Researcher: A methionine on one of the target's helices lies among several hydrophobic side chains of our 64-residue minibinder. The target is a Nif11 domain-containing protein from Candidatus Nomurabacteria.

Target sequence: MSIWEQIRRPSFGKPDRLSENSPIFQKYFLIMLRRTILEKKFPFYESYQRHSVEQAMKAGPEDDIEPLIAEVAEYEKKLKNKKSAELIKFAKEEGLELTDEEIQAAKNDAKDVLIHDPEL

Starting binder: VKSPPPSRKLYRVMMRMLDAAERGDKREIRRIFERGLRDFRGDPREAASLKKIYRLILRLYFPQ

In silico complex, binder last:
Amino acid sequence: MSIWEQIRRPSFGKPDRLSENSPIFQKYFLIMLRRTILEKKFPFYESYQRHSVEQAMKAGPEDDIEPLIAEVAEYEKKLKNKKSAELIKFAKEEGLELTDEEIQAAKNDAKDVLIHDPEL
Amino acid sequence: VKSPPPSRKLYRVMMRMLDAAERGDKREIRRIFERGLRDFRGDPREAASLKKIYRLILRLYFPQ
């Protein structure tokens, strides 16, 4: 990228981390959108990973722990590598339509992460 | 039919791996696992449980 292309970019010289055009903001916004969709699909998603491992600890090595773990993992794969517009469209097609309030909340959550961890 | 529960020693090792996973510390999970494999080498059933939990933790917390 040339110096002249850098000059024409928003936030020349010092990108505003909280700008919606910022790569770091977009990274955390996508994380928050995926989380929102997964929480709508699987109501206990926040504790799902820990709960699944704790249940598996009680089982023996030959016991089958699979059906819920596989379902969530497969759904997570469907969300991978989608940008924000694609995630919003996908959620609508899945009957999990995100409201404008939910989308704004995901943006606000991404900003809160960046505000509370300035080393990002 | 459920299998017998893990020993207290094995459960503690598995919980240590899980706690490291929640911190995102993949290298610490590996260190705990490798030490556990040594500690449980005389108990193939508990070693198998340790391996199963290690793989599950990686699958859930560090997917490809």
């Amino acid at each position: 990228m040339s110096i002249w292309e850098q000059i024409r970019r928003p936030s020349f010289g010092k990108p505003d981390r909280l700008s919606e055009n910022s790569p770091i903001f977009q990274k955390y916004f996508l994380i928050m959108l995926r989380r929102t969709i997964l929480e709508k699909k699987f109501p206990f998603y926040e504790s799902y990973q820990r709960h699944s491992v704790e249940q598996a600890m009680k089982a023996g090595p030959e016991d089958d722990i699979e059906p819920l773990i596989a379902e969530v993992a497969e759904y997570e794969k469907k969300l991978k590598n989608k940008k924000s517009a694609e995630l919003i469209k996908f959620a609508k097609e899945e009957g999990l339509e995100l409201t404008d309030e939910e989308i704004q909340a995901a943006k606000n959550d991404a900003k809160d992460v960046l505000i509370h961890d300035p080393e990002l | 039919v459920k299998s017998p529960p893990p020993s207290r020693k094995l459960y503690r090792v598995m919980m240590r791996m899980l706690d490291a996973a929640e911190r995102g510390d993949k290298r610490e999970i590996r260190r705990i696992f490798e030490r556990g494999l040594r500690d449980f080498r005389g108990d193939p059933r508990e070693a198998a449980s340790l391996k199963k939990i290690y793989r599950l933790i990686l699958r859930l917390y560090f997917p490809q």

Modeller: That is the target's Met57. All structures and changes in binding here are computed, and no measurement confirms them. Substitutions always refer to the binder, and each variant is compared with the parent sequence, the best design so far.

Researcher: What about S3N with L18D? Ser3 hydrogen-bonds to the target's Asp63, and Leu18 rests against its Arg50, Val53 and Met57.

Modeller: The calculation disfavors the pair and finds no reliable pose. Burying a carboxylate against hydrophobic side chains is probably costly, though the substitutions cannot be separated.

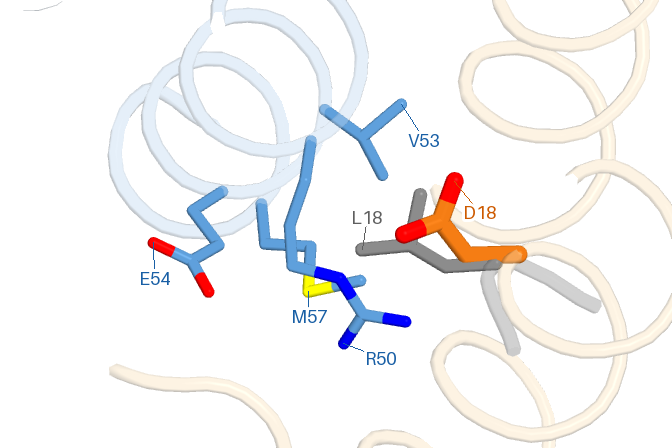
L18D beside target Arg50, Val53 and Met57, with the old side chain gray, the new one orange and target residues blue. Only one of the repeated predictions is pictured each time, with dashes for its possible hydrogen bonds; some don't hold up in repeat predictions, and the text doesn't count them.

Researcher: And Y61V? Tyr61 lies against the target's Gln49 and hydrogen-bonds to its Arg50 backbone.

Modeller: It is disfavored, with no dependable placement of the binder. Valine lacks both the reach and the hydroxyl, which may explain it.

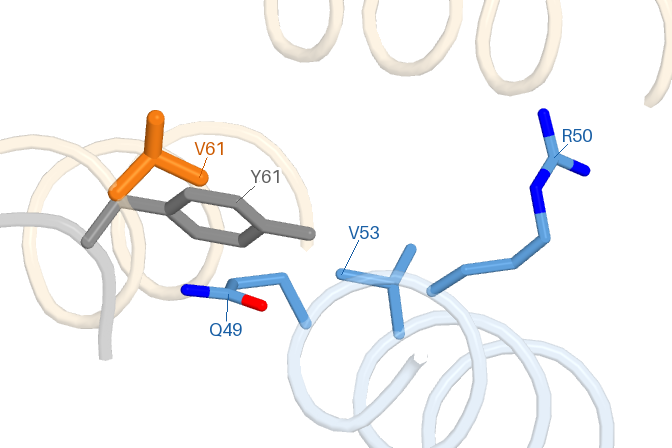
Y61V with target Gln49, Arg50 and Val53.

Researcher: V1Q changes the terminal valine, which only grazes the target's Asp63.

Modeller: The calculation is indifferent, so the parent sequence stays. Gln1 finds no lasting partner, suggesting this end contributes little.

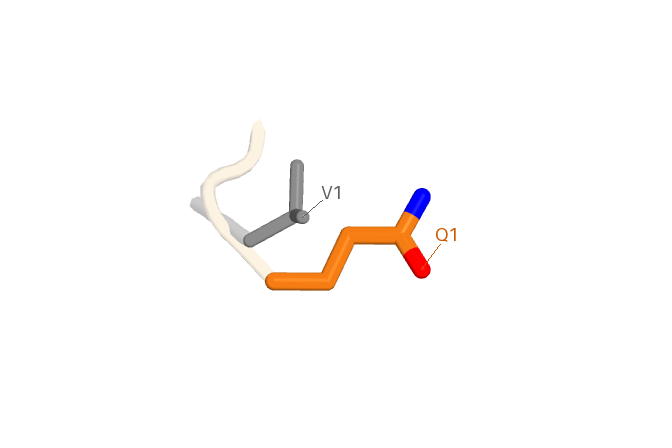
V1Q, with no target residue near enough to draw.

Researcher: What of S49P with L56F? Ser49 brushes the target's Gly60 and Pro61, while Leu56 nestles against its Val53, Ile65 and Ile69.

Modeller: They are disfavored, and the pose becomes uncertain. Proline could disrupt the binder's third helix, or phenylalanine could crowd the leucine's site.

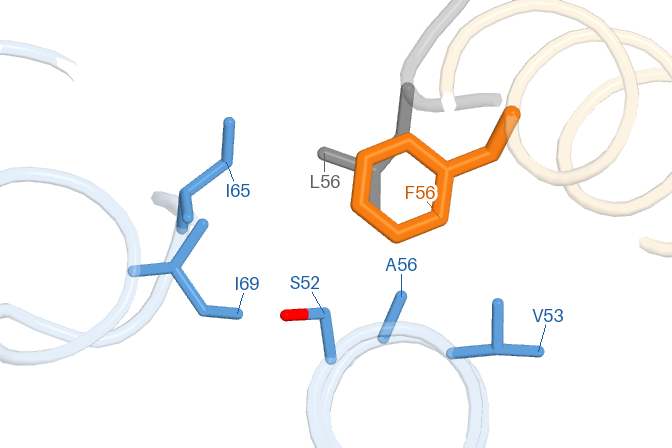
L56F with target Val53, Ile65 and Ile69.

Researcher: K26D reverses a charge in the second helix, where Lys26 has no stable target contact.

Modeller: The calculation strongly favors it, and it enters the parent sequence. Asp26 forms a salt bridge with the target's Lys27 and a hydrogen bond with its Tyr28. The backbones of binder Ala21 and Glu22 now bond to target Arg35, and binder Asp25 settles against target Val113. Matching the lysine's charge apparently secures a second patch, outweighing a lost salt bridge from binder Arg59 to target Glu66.

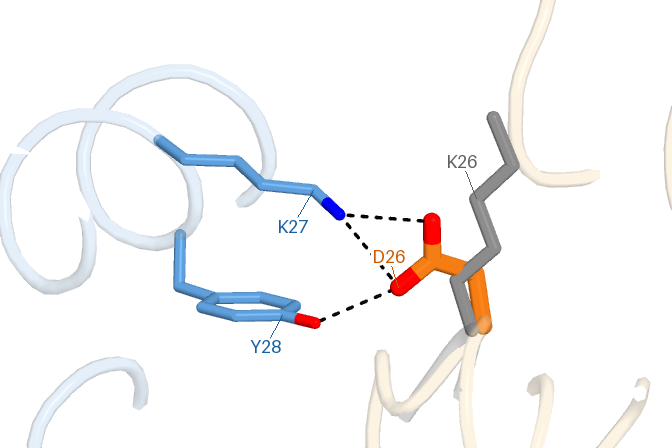
K26D with target Lys27 and Tyr28, the old binder overlaid on the new pose.

Researcher: How about E22D with Q64V? Glu22 lies along the target's Arg50, pairs with its charge and bonds to its Arg35 through the backbone. Gln64's backbone bonds to target Lys80.

Modeller: This variant is strongly disfavored. Asp22 keeps the salt bridge and backbone bond but loses the packing, while Val64 merely skims target Arg34 and Lys80. Either loss could be responsible.

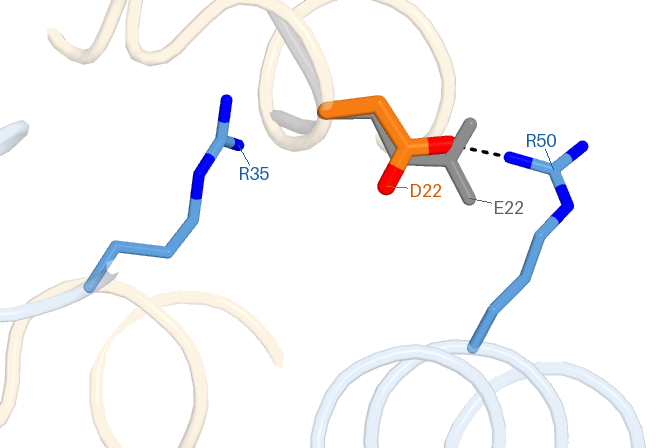
E22D with target Arg35 and Arg50.

Researcher: Consider D25Y with Y61Q. Asp25 sits against the target's Val113 and similarly charged Asp117, and Tyr61 still meets its Gln49 and Arg50.

Modeller: The calculation disfavors them by a wide margin. Tyr25 has no steady partner, Gln61 bonds to target Arg35 through its backbone, and the binder shifts, breaking its Asp26 salt bridge. Both original side chains may help position it.

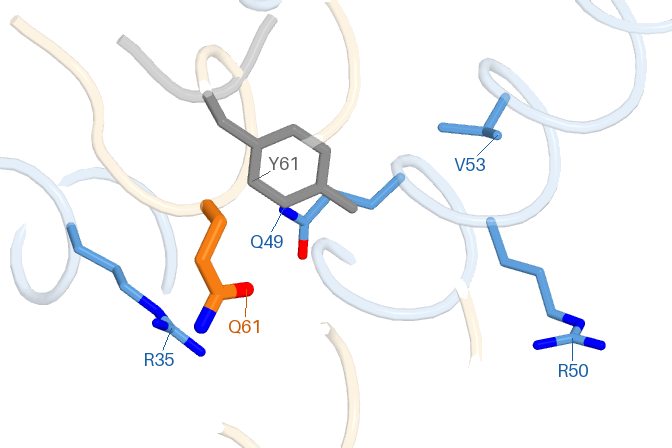
Y61Q with target Arg35, Gln49, Arg50 and Val53.

Researcher: L18M keeps a hydrophobic side chain where leucine meets the target's Arg50, Val53 and Met57.

Modeller: It is heavily disfavored. Met18 touches only the first two, and binder Tyr61 loses its hydrogen bond. Leucine's branched shape seems to matter beyond simple hydrophobicity.

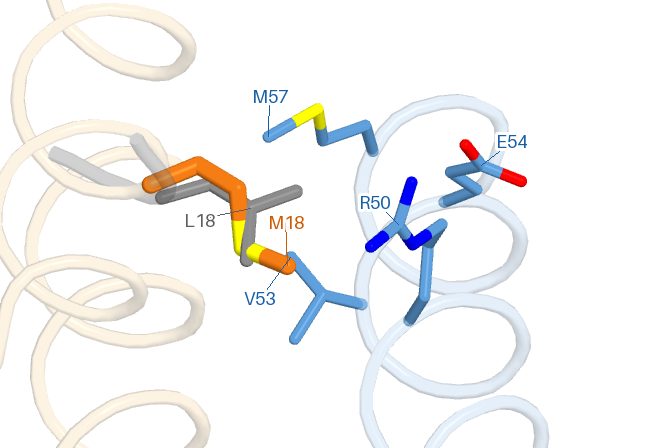
L18M with target Arg50, Val53 and Met57.

Researcher: And E28Y with Q64D? Glu28 is close to the target's negative Asp117, and Gln64 has its backbone bond to target Lys80.

Modeller: The pair is disfavored. Each new residue only brushes the old partner, and binder Tyr11 leaves target Met57. Any relief of repulsion is apparently too small to cover the losses.

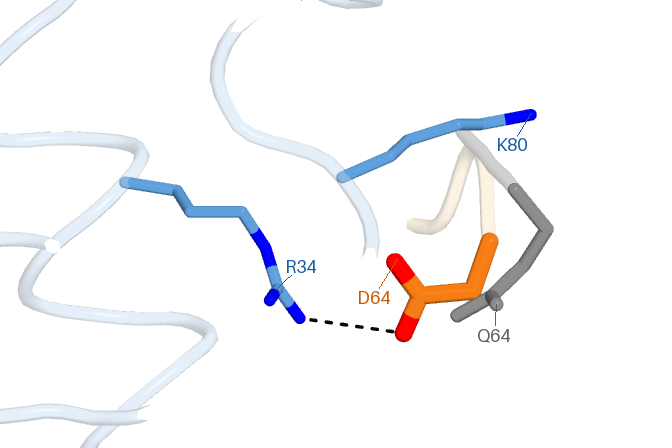
Q64D with target Arg34 and Lys80.

Researcher: E28R changes that same glutamate near target Asp117, along with I53V, where the isoleucine touches the target's Ala56 and Met57.

Modeller: The calculation favors this variant, and both substitutions are carried forward. Arg28 hydrogen-bonds to the target's His116 backbone, and the binder's Val53 keeps the isoleucine's partners. Binder Ser3 gains a bond to target Glu62, while Leu18 slips off target Met57. A positive charge plausibly suits the acidic surroundings, but the valine may contribute too.

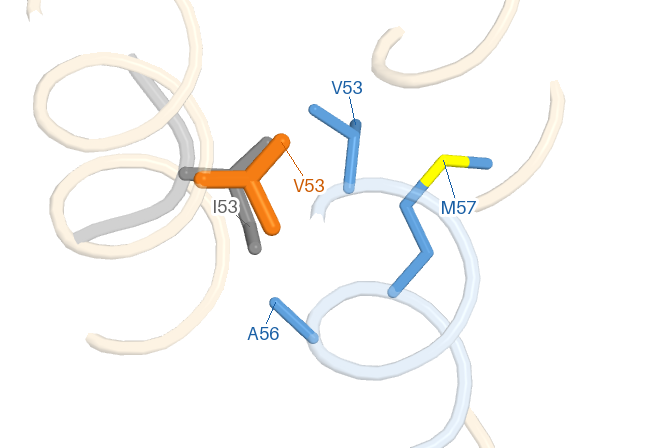
I53V with target Val53, Ala56 and Met57.

Researcher: What does D25K do? Asp25 still touches the target's Val113 and its negative Asp117.

Modeller: It is strongly disfavored. Lys25 finds no stable partner, and the bonds to target Arg35 and His116 disappear. The aspartate's fit in this loop seems to count for more than the nearby like charge.

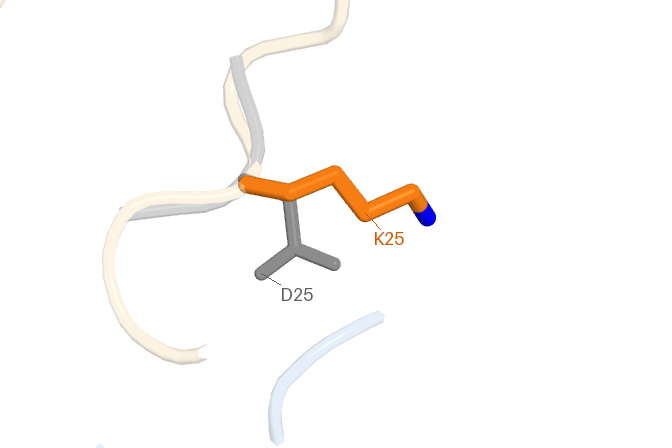
D25K, the old binder overlaid on the new pose, with no target residue near enough to draw.

Researcher: Take V1Q with Y11Q. Val1 skims the target's Asp63, and Tyr11 leans on its Met57.

Modeller: The result is neutral, and neither is kept. Gln1 has no steady contact and Gln11 hardly reaches the methionine, but binder Pro6 now lies against it, perhaps compensating.

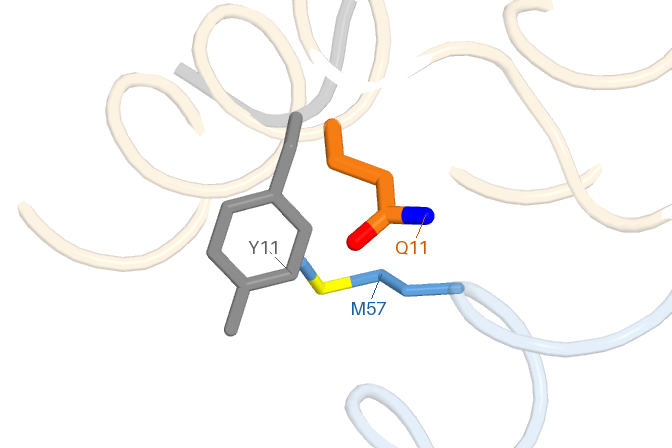
Y11Q with target Met57.

Researcher: How do I57E and L60T fare? Ile57 contacts the target's Val53. Leu60 rests on its Tyr48 and Leu68, with a backbone bond to its Gln49.

Modeller: They are sharply disfavored, leaving no trustworthy pose. Adding a charge and a small polar side chain probably spoils the third helix's hydrophobic face.

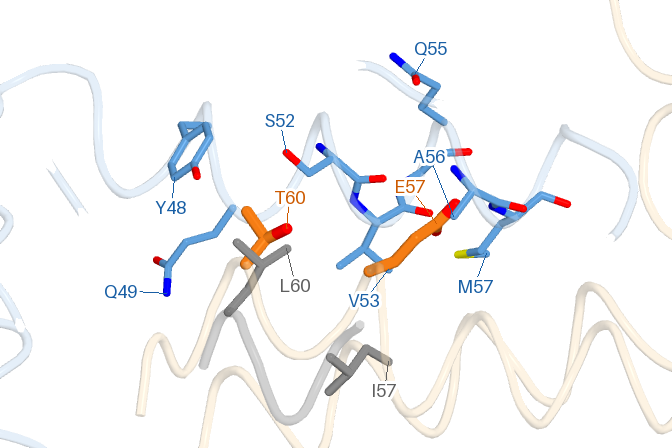
I57E and L60T overlaid on the earlier pose, with target Tyr48, Gln49 and Val53.

Researcher: S49E replaces a serine that lightly touches the target's Ala59, Gly60 and Pro61.

Modeller: The calculation strongly disfavors it. Glu49 makes only glancing contacts, while binder Ser3 loses its hydrogen bond and binder Val53 leaves target Ala56. A larger, charged group may fit poorly with no positive partner.

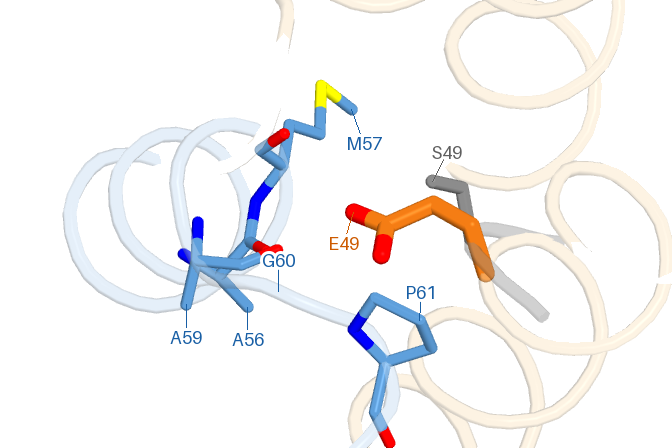
S49E with target Ala56, Met57, Gly60 and Pro61.

Researcher: And S3A with G24F? Ser3 bonds to the target's Glu62, and Gly24 just brushes its Tyr28, Ile31, Met32, Arg35 and Val113.

Modeller: This combination is disfavored. Ala3 loses the bond. Phe24 lies against target Ile31, Met32 and Arg35, but the backbone bonds to that arginine vanish, as does binder Asp25's contact with target Val113. The ring may prop the loop away.

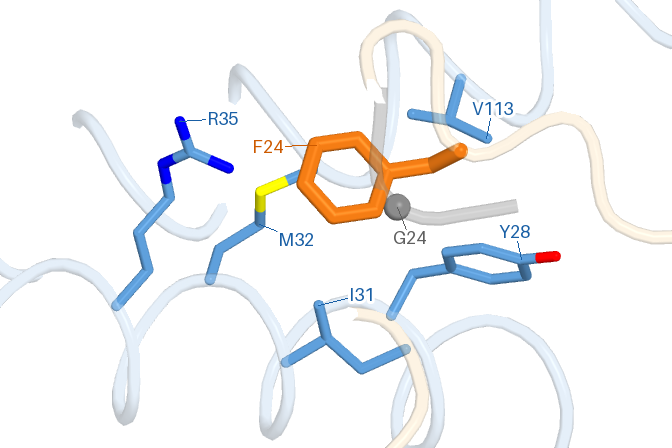
G24F with target Ile31, Met32 and Arg35.

Researcher: What about S3T with R28Y? The old residues bond to the target's Glu62 and His116 backbone, respectively.

Modeller: They are disfavored by a large margin. Thr3 touches target Ala59 and bonds to its Asp63, whereas Tyr28 barely reaches its Asp117. Binder Arg31 also stops lying against target Glu119. I suspect the missing arginine, though this pair cannot establish that.

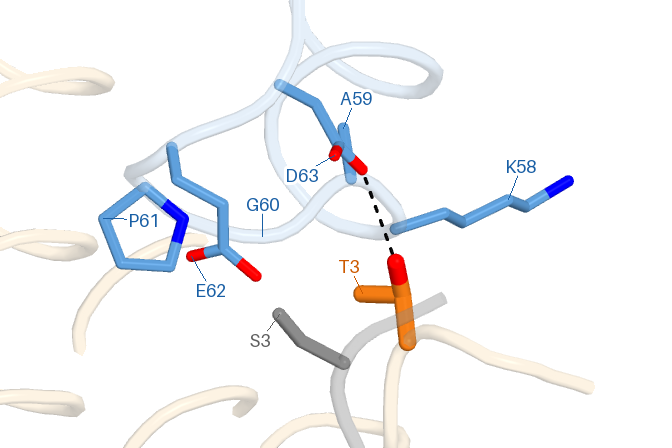
S3T with target Ala59, Glu62 and Asp63.

Researcher: Consider V1A with R27P. Val1 grazes the target's Asp63, and Arg27 rests on its Leu120, near its positive Lys27.

Modeller: The calculation heavily disfavors them. Neither new residue holds a contact, and binder Asp25 comes away from target Val113 and Asp117. Proline may distort the second helix, and position 1 has seemed tolerant.

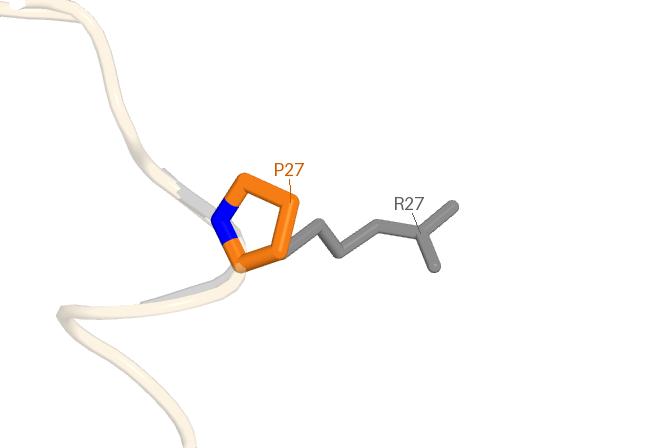
R27P, the old binder overlaid on the new pose, with no target residue near enough to draw.

Researcher: D26K with R28E restores the starting charges. Asp26 engages the target's Lys27 and Tyr28, and Arg28 its His116 backbone.

Modeller: This is strongly disfavored. Both positions lose their partners, the binder shifts, and its bonds to target Arg35 break. Each restored charge probably meets a like charge on the target.

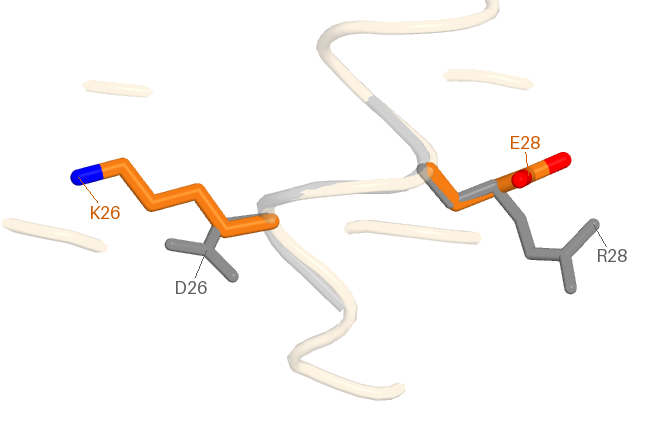
D26K and R28E, the old binder overlaid on the new pose, with no target residue near enough to draw.

Researcher: And R28Y alone, replacing the arginine that bonds to the target's His116 backbone?

Modeller: It too is strongly disfavored. Tyr28 only skims target Asp117, and binder Arg31 again loses its packing against target Glu119. This substitution could therefore explain the result with S3T, and arginine's charge and hydrogen bonding appear valuable here.

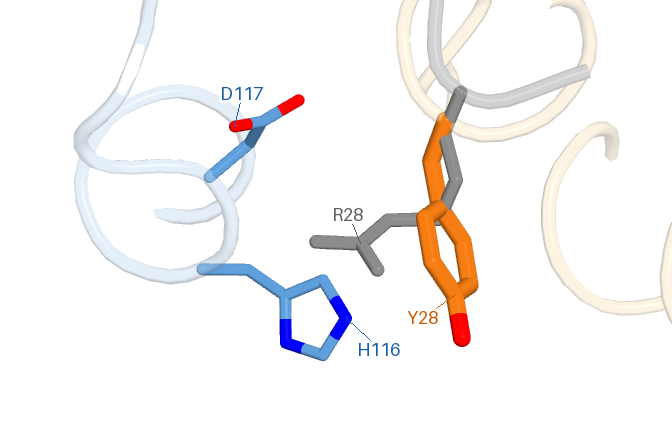
R28Y with target His116 and Asp117.

Researcher: Which design is best overall?

Modeller: The one carrying K26D, E28R and I53V, which the calculation strongly favors over the start, with a confidently modelled interface.

Final binder: VKSPPPSRKLYRVMMRMLDAAERGDDRRIRRIFERGLRDFRGDPREAASLKKVYRLILRLYFPQ

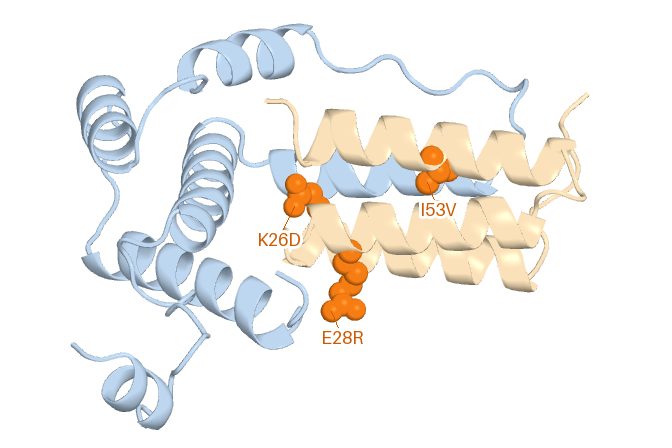
The final complex, with the target pale blue, the binder pale orange and the side chains changed from the start as orange spheres.

Researcher: What does this target want from a binder?

Modeller: The predictions favor a hydrophobic face against the target's Val53, Met57, Ile65 and Leu68, supplied by binder Met14, Met15, Leu18, Val53, Leu56, Ile57 and Leu60. They prefer leucine at 18 and tyrosine at 61, with Glu22 pairing with target Arg50.

At the second patch, they favor aspartate at 26 for the target's Lys27 and Tyr28, and arginine at 28 beside its His116 and Asp117. Keeping binder Gly24 and Asp25 seems to preserve the backbone bonds to target Arg35. Positions 1 and 11 tolerate glutamine.

They weigh against glutamate at 49, lysine at 25 and tyrosine at 28. Variants with helix prolines, charges in the hydrophobic face or bulky rings at 24, 25 or 56 are also disfavored, though each of those changes comes paired with another substitution.